# Mutations in a minibinder against S-adenosylmethionine decarboxylase

The target is a bacterial S-adenosylmethionine decarboxylase proenzyme.

Target sequence: MRSLGHQIVAEFYGCDKALLNDVAYIRNHMLEAAVKSGATIVTETFHHFSPHGVSGAVIIAESHLAIHTWPEYGYAAVDLFTCGDSVSAETGFNHLREALVAGHVSTMEVHRGQIDMMSVAEDKQPAMKLAMG

Starting binder sequence: GSYFDALMKALDAVVKDPKLSDREIVMFLTDGFSLIDDPDELRYVYEKFKNYLSEEAREAIEELYEAFMKLLQ

Predicted complex (target, then binder):
């Protein structure tokens, strides 16, 4: 199956509230998570919202890793979007789980820009209909 | 409806929703940027919606926009 991208959406709960509000800490560990996952970093940006919250992204070759934090709830939303098998989402998210001291992480895998799904539905209509729900 | 048309309608609803905080708007726009693989479309989205944003949200979105443009260039 061919697709434009593969997204893993992760919800991090019970995180250390002070760390979620520390933009330099978040930046450093997002960069480290990208490297550990096998990604090649292109650029990055991170922004701190006053009085709390961080949004940012690490742009990796043909993809990205993004984070948005709500320190007041101990919550972070983290997305990894990749175009191949060389990047390990599990490795990256495990690093972040430890770095953010998350009590629980919930993940969901989403296949985006599924060219085969958009254009080949007639070739596999029964399976496509069941898979798309 | 194309993916782009549907995305534009969704983002329009987000930036105009008075119940959403700056952080929520930035998260949803970031998600929108991540779905765009055409630099002209990404520029159009950014230019269209930046004027609906608060100063702080606009600062964050400008930086994110420039980062995602580097991915597409």
């Amino acid at each position: 199956m061919r697709s434009l991208g593969h997204q893993i959406v992760a919800e991090f709960y019970g995180c250390d509230k002070a760390l979620l509000n520390d933009v330099a800490y978040i930046r450093n560990h997002m960069l480290e998570a990208a490297v550990k996952s096998g990604a090649t970093i292109v650029t990055e940006t991170f922004h701190h919202f006053s009085p709390h919250g961080v949004s940012g992204a690490v742009i990796i070759a043909e993809s990205h890793l993004a984070i948005h934090t709500w320190p007041e709830y101990g919550y972070a939303a983290v997305d990894l979007f990749t175009c191949g098998d060389s990047v390990s989402a599990e490795t990256g998210f495990n690093h972040l789980r430890e770095a953010l001291v998350a009590g629980h992480v919930s993940t969901m895998e989403v296949h985006r820009g599924q060219i085969d799904m958009m254009s080949v539905a007639e070739d596999k209509q029964p399976a496509m209909k069941l898979a798309m729900g | 409806g194309s993916y782009f048309d549907a995305l534009m309608k969704a983002l329009d609803a987000v930036v105009k929703d008075p119940k959403l905080s700056d952080r929520e708007i930035v998260m949803f726009l970031t998600d929108g940027f991540s779905l765009i693989d055409d630099p002209d479309e990404l520029r159009y989205v950014y230019e269209k919606f930046k004027n609906y944003l608060s100063e702080e949200a606009r600062e964050a979105i400008e930086e994110l926009y420039e980062a995602f443009m580097k991915l597409l260039q």

All structures, and all judgments of whether a mutation strengthens, weakens or preserves binding, are computed rather than measured.

## The edge of helix 2 and the face of helix 4

Candidate 1 carries Leu35Met in binder helix 2, where the leucine only grazes target Arg112. Set against the starting design, which serves as the reference, its predicted binding is about the same. The flexible methionine rests against Arg112, but this added contact seems to count for little, and the mutation is not kept.

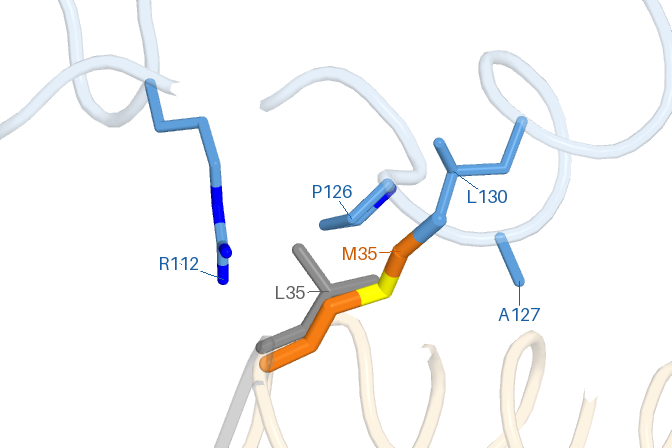
Leu35Met beside target Arg112 and Leu130, with the old side chain in gray, the new one in orange and target residues in blue. Throughout, dashed lines are the polar contacts of just the one model drawn; only those that persist from model to model count as bonds in the text.

Candidate 2 carries Glu56Gln + Ala67Lys in helix 4. Glu56 lies against target Phe49 and hydrogen-bonds to the backbone of target Ser50, while Ala67 touches target Ile59. The model indicates that the pair likely diminishes binding greatly. Gln56 retains the glutamate's contacts. Lys67 leaves Ile59 for target Thr43 and Thr45, hydrogen-bonding to the former, and binder Leu64, Lys70 and Leu71 each lose a contact. A long, charged side chain may disturb the fit at 67, although the lost charge at 56 could also matter.

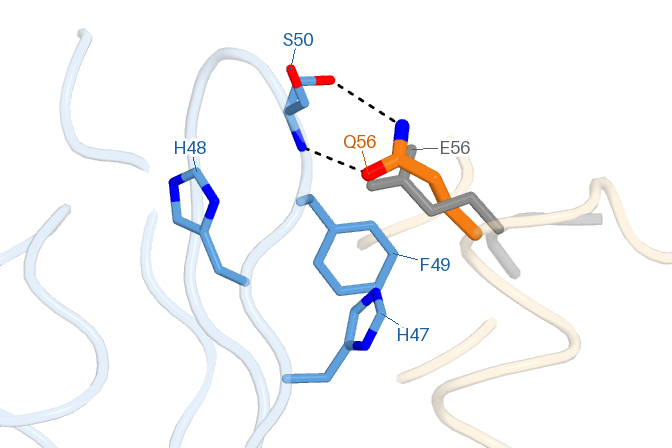
Glu56Gln with target His47, Phe49 and Ser50.

Candidate 3 carries Glu24Met + Glu56Lys, replacing a helix 2 glutamate that brushes target Trp70 and the glutamate beside target Phe49 and Ser50. Predicted affinity decreases sharply relative to the reference. The binder cannot be placed reliably, so its contacts are unknown. Lysine cannot accept a backbone hydrogen bond as glutamate can, which is a plausible cause, but the two mutations are not separated.

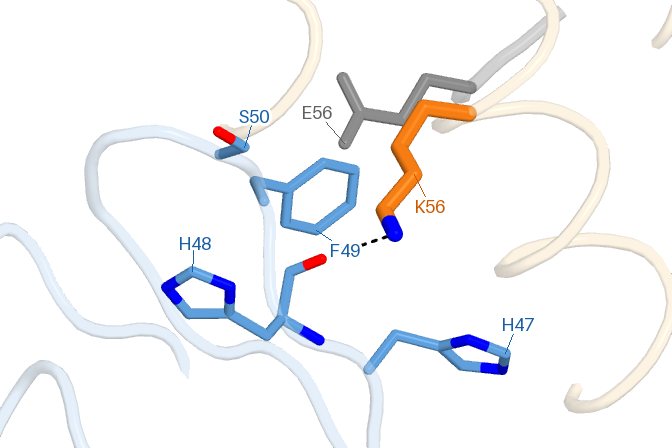
Glu56Lys with target His47, Phe49 and Ser50.

Candidate 4 carries Ala67Glu alone, at the contact with target Ile59. Its modelled interaction with the target is much weaker than that of the reference, and no dependable binding arrangement emerges. Together with the lysine variant, this suggests that a long side chain of either charge fits poorly against the nonpolar Ile59.

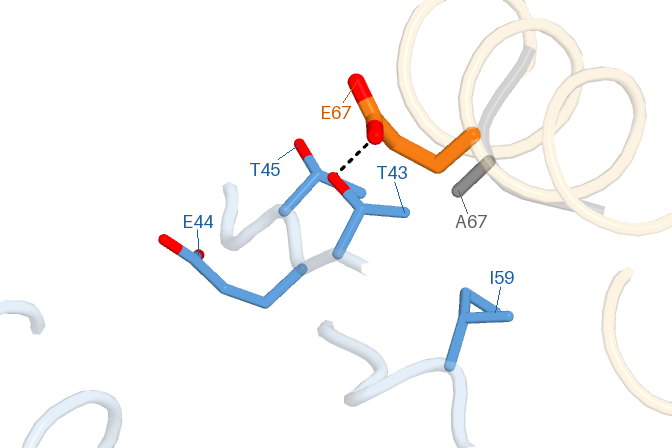
Ala67Glu with target Thr43, Glu44, Thr45 and Ile59.

## Helix 2 around target Phe49

Candidate 5 carries Tyr3Leu + Val26Ala. Tyr3, in a binder loop, has no persistent target contact, and Val26 sits against target Phe49. Compared with the reference, its predicted binding is far inferior. Leu3 likewise makes no lasting contact and Ala26 still reaches Phe49, so the contacts do not explain the loss. Alanine may cover the ring less well, or the change at 3 may affect the binder's fold.

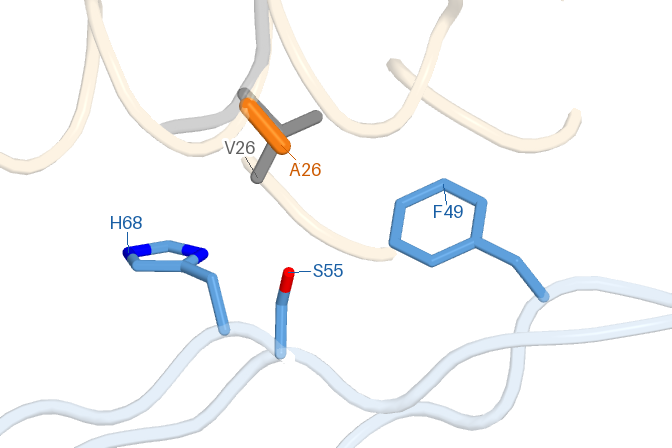
Val26Ala with target Phe49, Ser55 and His68.

Candidate 6 carries Val26Tyr + Ser34Tyr, where the original residues touch target Phe49 and His64, respectively. According to the model, the pair likely weakens binding by a large margin. Both tyrosines keep those partners, and Tyr26 adds target Ser55 and His68 while Tyr34 adds Ala66. However, the binder moves, and its Thr30, Leu64 and Ala67 lose their contacts with target His68, Gly56 and Ile59. One or both rings may be too bulky to let the helices settle.

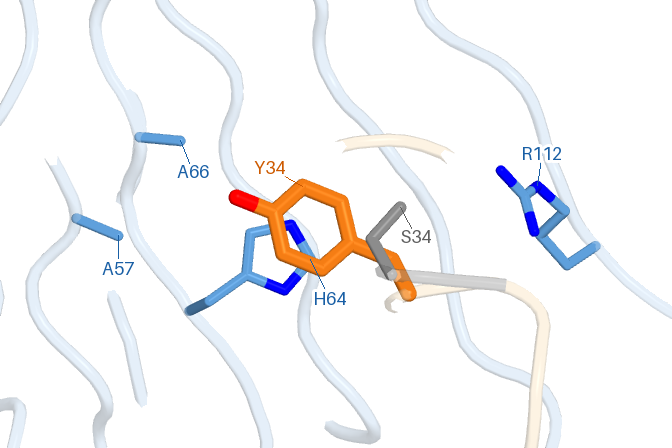
Ser34Tyr with target Ala57, His64 and Ala66.

Candidate 7 carries Arg23His. The arginine lies against target Phe49, His52 and Trp70, hydrogen-bonds to the His52 backbone and forms a salt bridge with target Glu72. Computed affinity falls steeply from the reference, and the binder's position becomes uncertain. Histidine is shorter and mostly neutral, so it probably cannot replace these polar interactions.

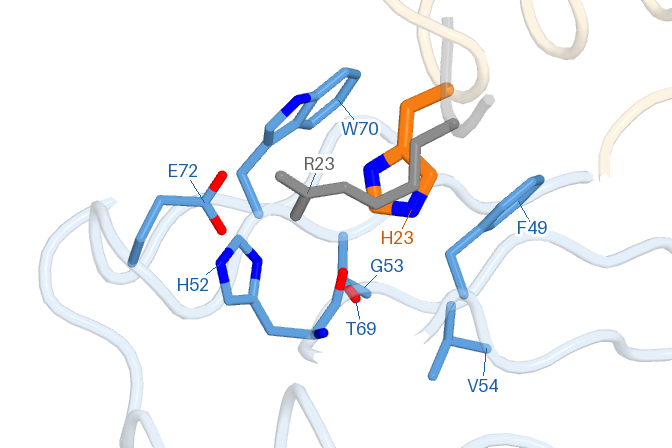
Arg23His with target Phe49, His52, Trp70 and Glu72.

Candidate 8 carries Arg23Phe, replacing the same arginine with a nonpolar ring. The binder is predicted to interact far more weakly than the reference, again without a reliable placement. Although the site is lined with aromatic residues, it appears to need arginine's reach, charge and hydrogen bonding.

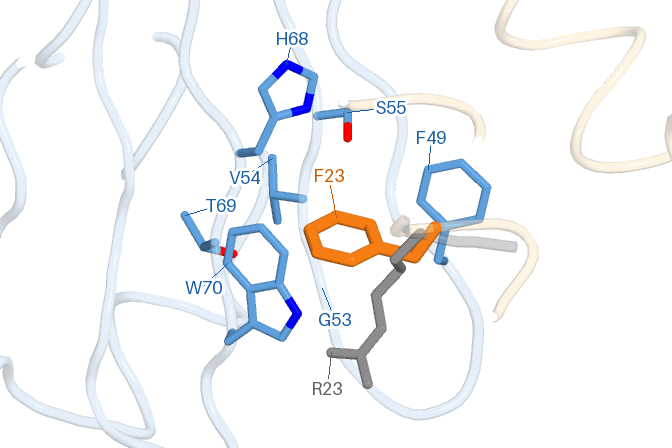
Arg23Phe with target Phe49, His68 and Trp70.

## Helix 4 along the target strands

Candidate 9 carries Ala60Gly + Phe68Ile. Ala60 touches target His47, and Phe68 lies against target Ile59 and His64. Measured against the reference in the model, its binding is far inferior, and no trustworthy complex is obtained. Both mutations remove nonpolar surface and glycine can loosen a helix, so either could be responsible.

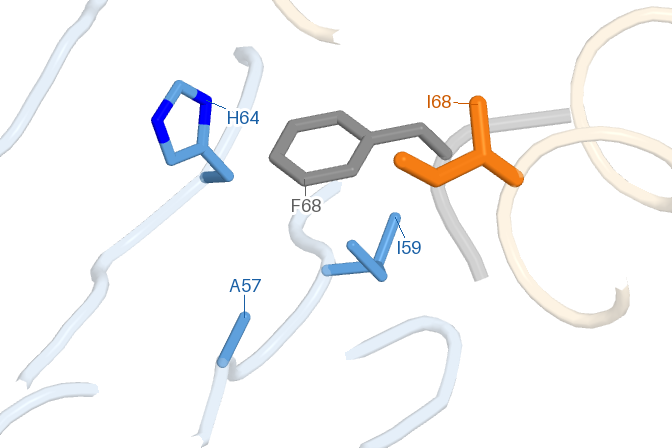
Phe68Ile with target Ala57, Ile59 and His64.

Candidate 10 carries Leu7Ile + Glu63Gly. Leu7, in helix 1, has no stable target contact, while Glu63 touches and hydrogen-bonds to target Thr45. The model suggests that the pair likely enhances binding, and it becomes the reference. Ile7 also lacks a stable contact and Gly63 only skims Thr45, but the binder repositions so that its Ala67 meets that threonine. Removing the glutamate may let helix 4 sit more favorably despite the lost hydrogen bond, though an indirect effect of Ile7 remains possible.

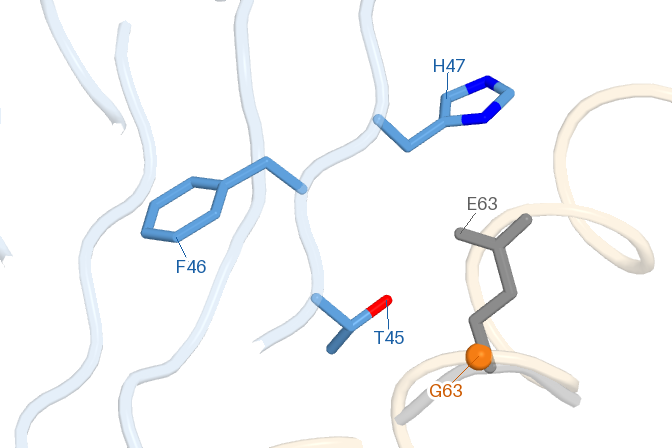
Glu63Gly with target Thr45, Phe46 and His47.

Candidate 11 carries Ala57Gly + Phe68Tyr, changing an alanine that grazes target Phe49 and the ring against target Ile59 and His64. Predicted affinity is maintained, and the reference stands. Gly57 remains marginal, while Tyr68 keeps both partners and adds target Ala57. Binder Arg23 gains a hydrogen bond to target His52 and binder Glu24 settles against Trp70, but binder Leu71 loses target Glu62. These changes may offset one another, and either aromatic ring seems acceptable at 68.

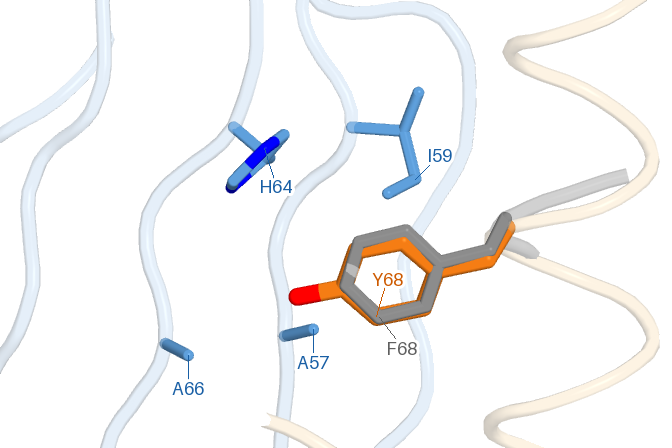
Phe68Tyr with target Ala57, Ile59 and His64.

## Across both interface helices

Candidate 12 carries Met27Ala, shortening a helix 2 side chain that contacts target His68 and Trp70. Its computed interaction with the target roughly matches that of the reference, which is retained. Ala27 keeps only His68, and the binder adjusts, bringing its Asp22 against target Phe49. The methionine's contact with Trp70 appears replaceable.

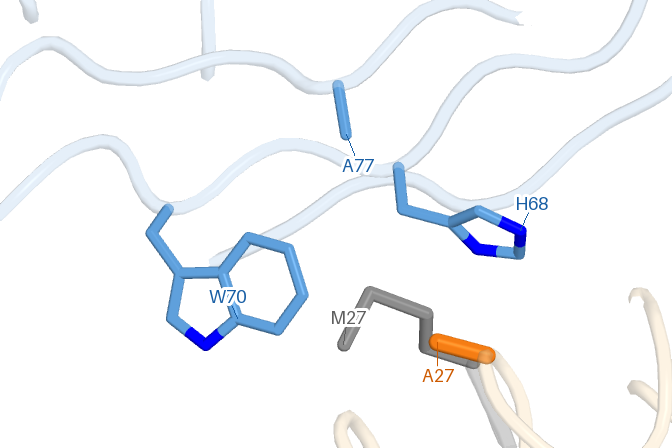
Met27Ala with target His68, Trp70 and Ala77.

Candidate 13 carries Arg23Trp + Ala67Glu. In the reference, Arg23 engages target Phe49, Trp70, Glu72 and the His52 backbone, and Ala67 touches target Thr45 and Ile59. Predicted binding is far inferior to the reference, with no credible placement of the binder. This agrees with the earlier results at both positions, but because Ala67Glu was damaging alone, the tryptophan's own effect is unknown.

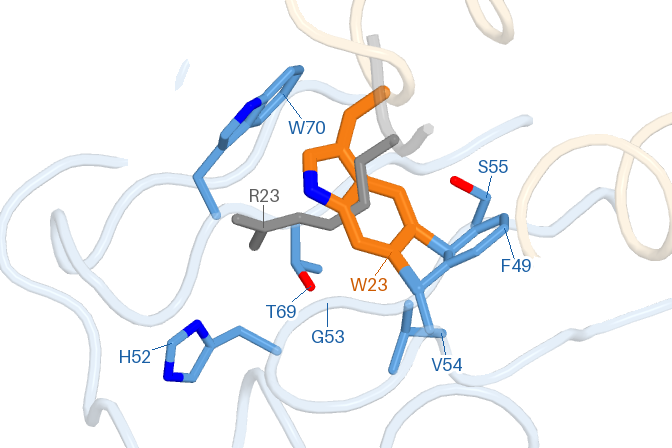
Arg23Trp with target Phe49, His52 and Trp70.

Candidate 14 carries Gly63Tyr + Lys70His in helix 4, where the glycine skims target Thr45 and the lysine lies along target Thr43. By the model's estimate, the pair likely diminishes binding. Tyr63 presses against Thr45 and His70 keeps Thr43, but the binder moves and its Ala67 loses Thr45. Bulk at 63 may undo the seating seen with glycine, although the histidine could contribute.

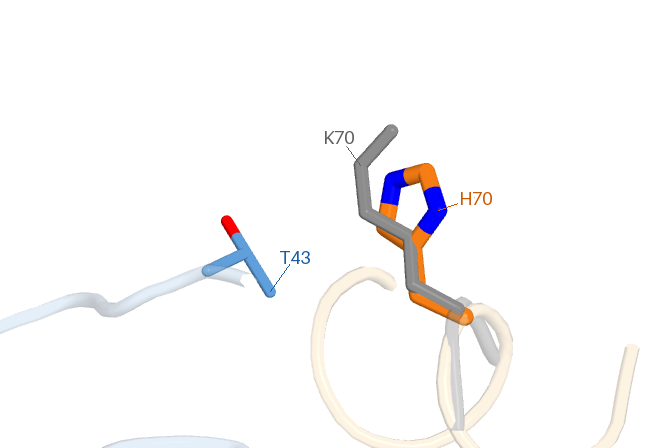
Lys70His with target Thr43.

Candidate 15 carries Leu35Phe, at the helix 2 leucine that grazes target Arg112. Expected affinity stays about level with the reference, and the mutation is not adopted. The ring contacts target Phe81 and Arg112 as the binder shifts. As with methionine, extra contact here brings no clear benefit, suggesting a tolerant position.

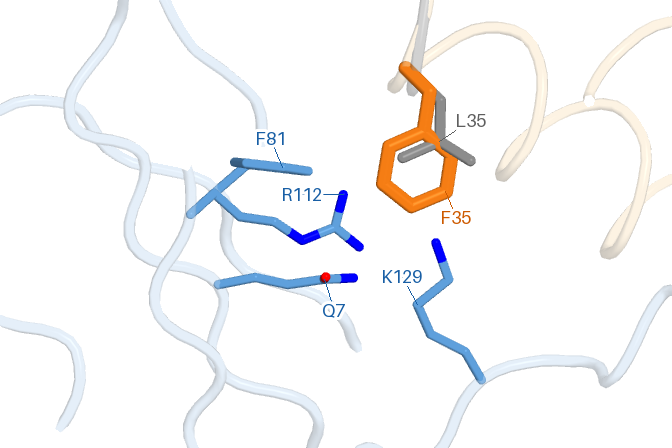
Leu35Phe with target Gln7, Phe81, Arg112 and Lys129.

## Around target His47 to Ser50

Candidate 16 carries Glu24Asp + Glu56Asp. Glu24 brushes target Trp70, and Glu56 contacts target Phe49 and the Ser50 backbone. The predicted interaction is stronger than that of the reference, and this design takes its place. Asp24 stays peripheral. In an adjusted pose, Asp56 keeps the glutamate's contacts and adds side-chain and backbone hydrogen bonding to target His47. The shorter acid may draw helix 4 toward this strand, which makes position 56 the likelier source of the gain, though it is not tested alone.

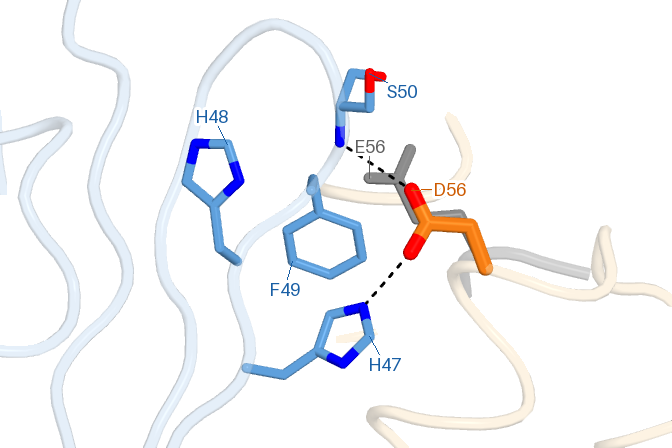
Glu56Asp with target His47, Phe49 and Ser50, the old binder superimposed on the new pose.

Candidate 17 carries Glu41Ala + Ala57Phe. Glu41, in helix 3, has no consistent target contact, and Ala57 is just within reach of target Phe49. Set beside the reference, its computed binding is inferior. Ala41 also makes no consistent contact. Phe57 lies against Phe49, but the binder moves and its Asp56 loses both Phe49 and the hydrogen bond to Ser50. The ring probably crowds out a more valuable neighbor, although an effect of Glu41Ala is not excluded.

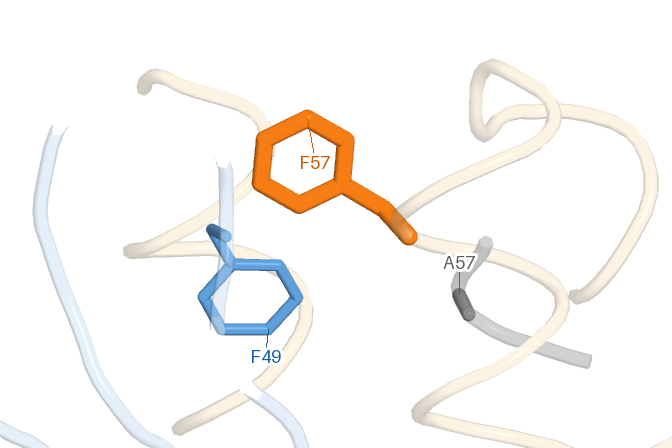
Ala57Phe with target Phe49.

## The middle of helix 2

Candidate 18 carries Met27Asn, at the contact with target His68 and Trp70. The model indicates that this likely reduces binding. Asn27 touches both rings and hydrogen-bonds to His68, and binder Thr30 gains a hydrogen bond to the same histidine. Since alanine was tolerated, smaller size is an unlikely cause. The new bonds may fail to repay the cost of removing water from a polar amide.

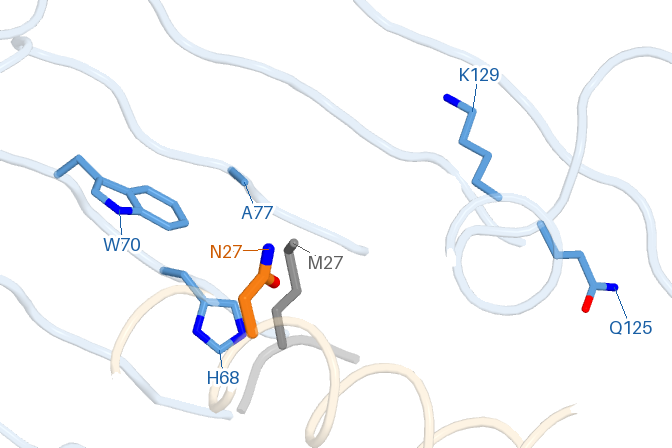
Met27Asn with target His68, Trp70 and Ala77.

Candidate 19 carries Asp31Arg, replacing an aspartate that sits close to the similarly charged target Asp79. Predicted affinity increases over the reference, and the mutation is kept. The binder repositions, and Arg31 forms a salt bridge with Asp79. Turning a repulsion into an attraction is the likely reason for the gain.

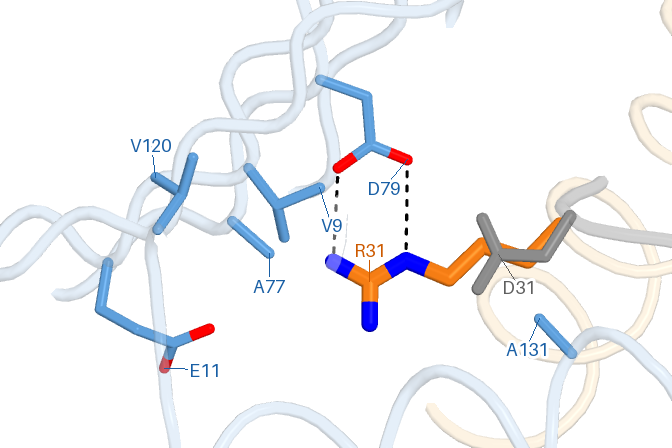
Asp31Arg with target Val9, Glu11 and Asp79.

## The final interface

Candidate 19 is the best design overall, combining Leu7Ile + Glu24Asp + Asp31Arg + Glu56Asp + Glu63Gly. It is predicted to bind far better than the starting design, and its interface is modelled with confidence.

Final binder sequence: GSYFDAIMKALDAVVKDPKLSDRDIVMFLTRGFSLIDDPDELRYVYEKFKNYLSEDAREAIEGLYEAFMKLLQ

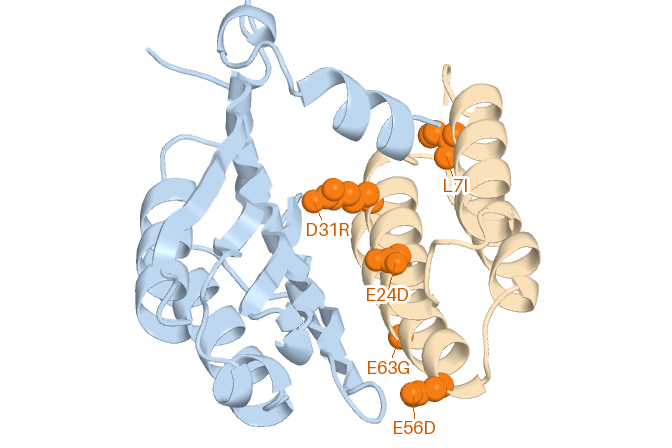
The final complex, with the target in pale blue, the binder in pale orange and side chains that differ from the start as orange spheres.

On binder helix 2, the predictions favor arginine at 23, reaching target Glu72 and the His52 backbone, and at 31, opposite target Asp79. They favor valine at 26 against target Phe49, and a nonpolar residue, methionine or alanine, at 27 beside His68, which binder Thr30 also touches. Position 35, which ends up against target Ala131 and Met132, accepts several hydrophobic residues.

On helix 4, they favor aspartate at 56 for hydrogen bonding to target His47 and Ser50, small residues at 57, 63 and 67, and an aromatic ring at 68 against target Ile59 and His64. Binder Ala60, Leu64, Lys70 and Leu71 complete this face. Apart from position 67, these preferences rest on paired mutations and are less certain.

The predictions argue against rings in place of Arg23, a long charged residue at 67, a polar amide at 27 and an acid facing target Asp79. They also disfavor added bulk that gains local contacts while displacing the helices from their existing ones.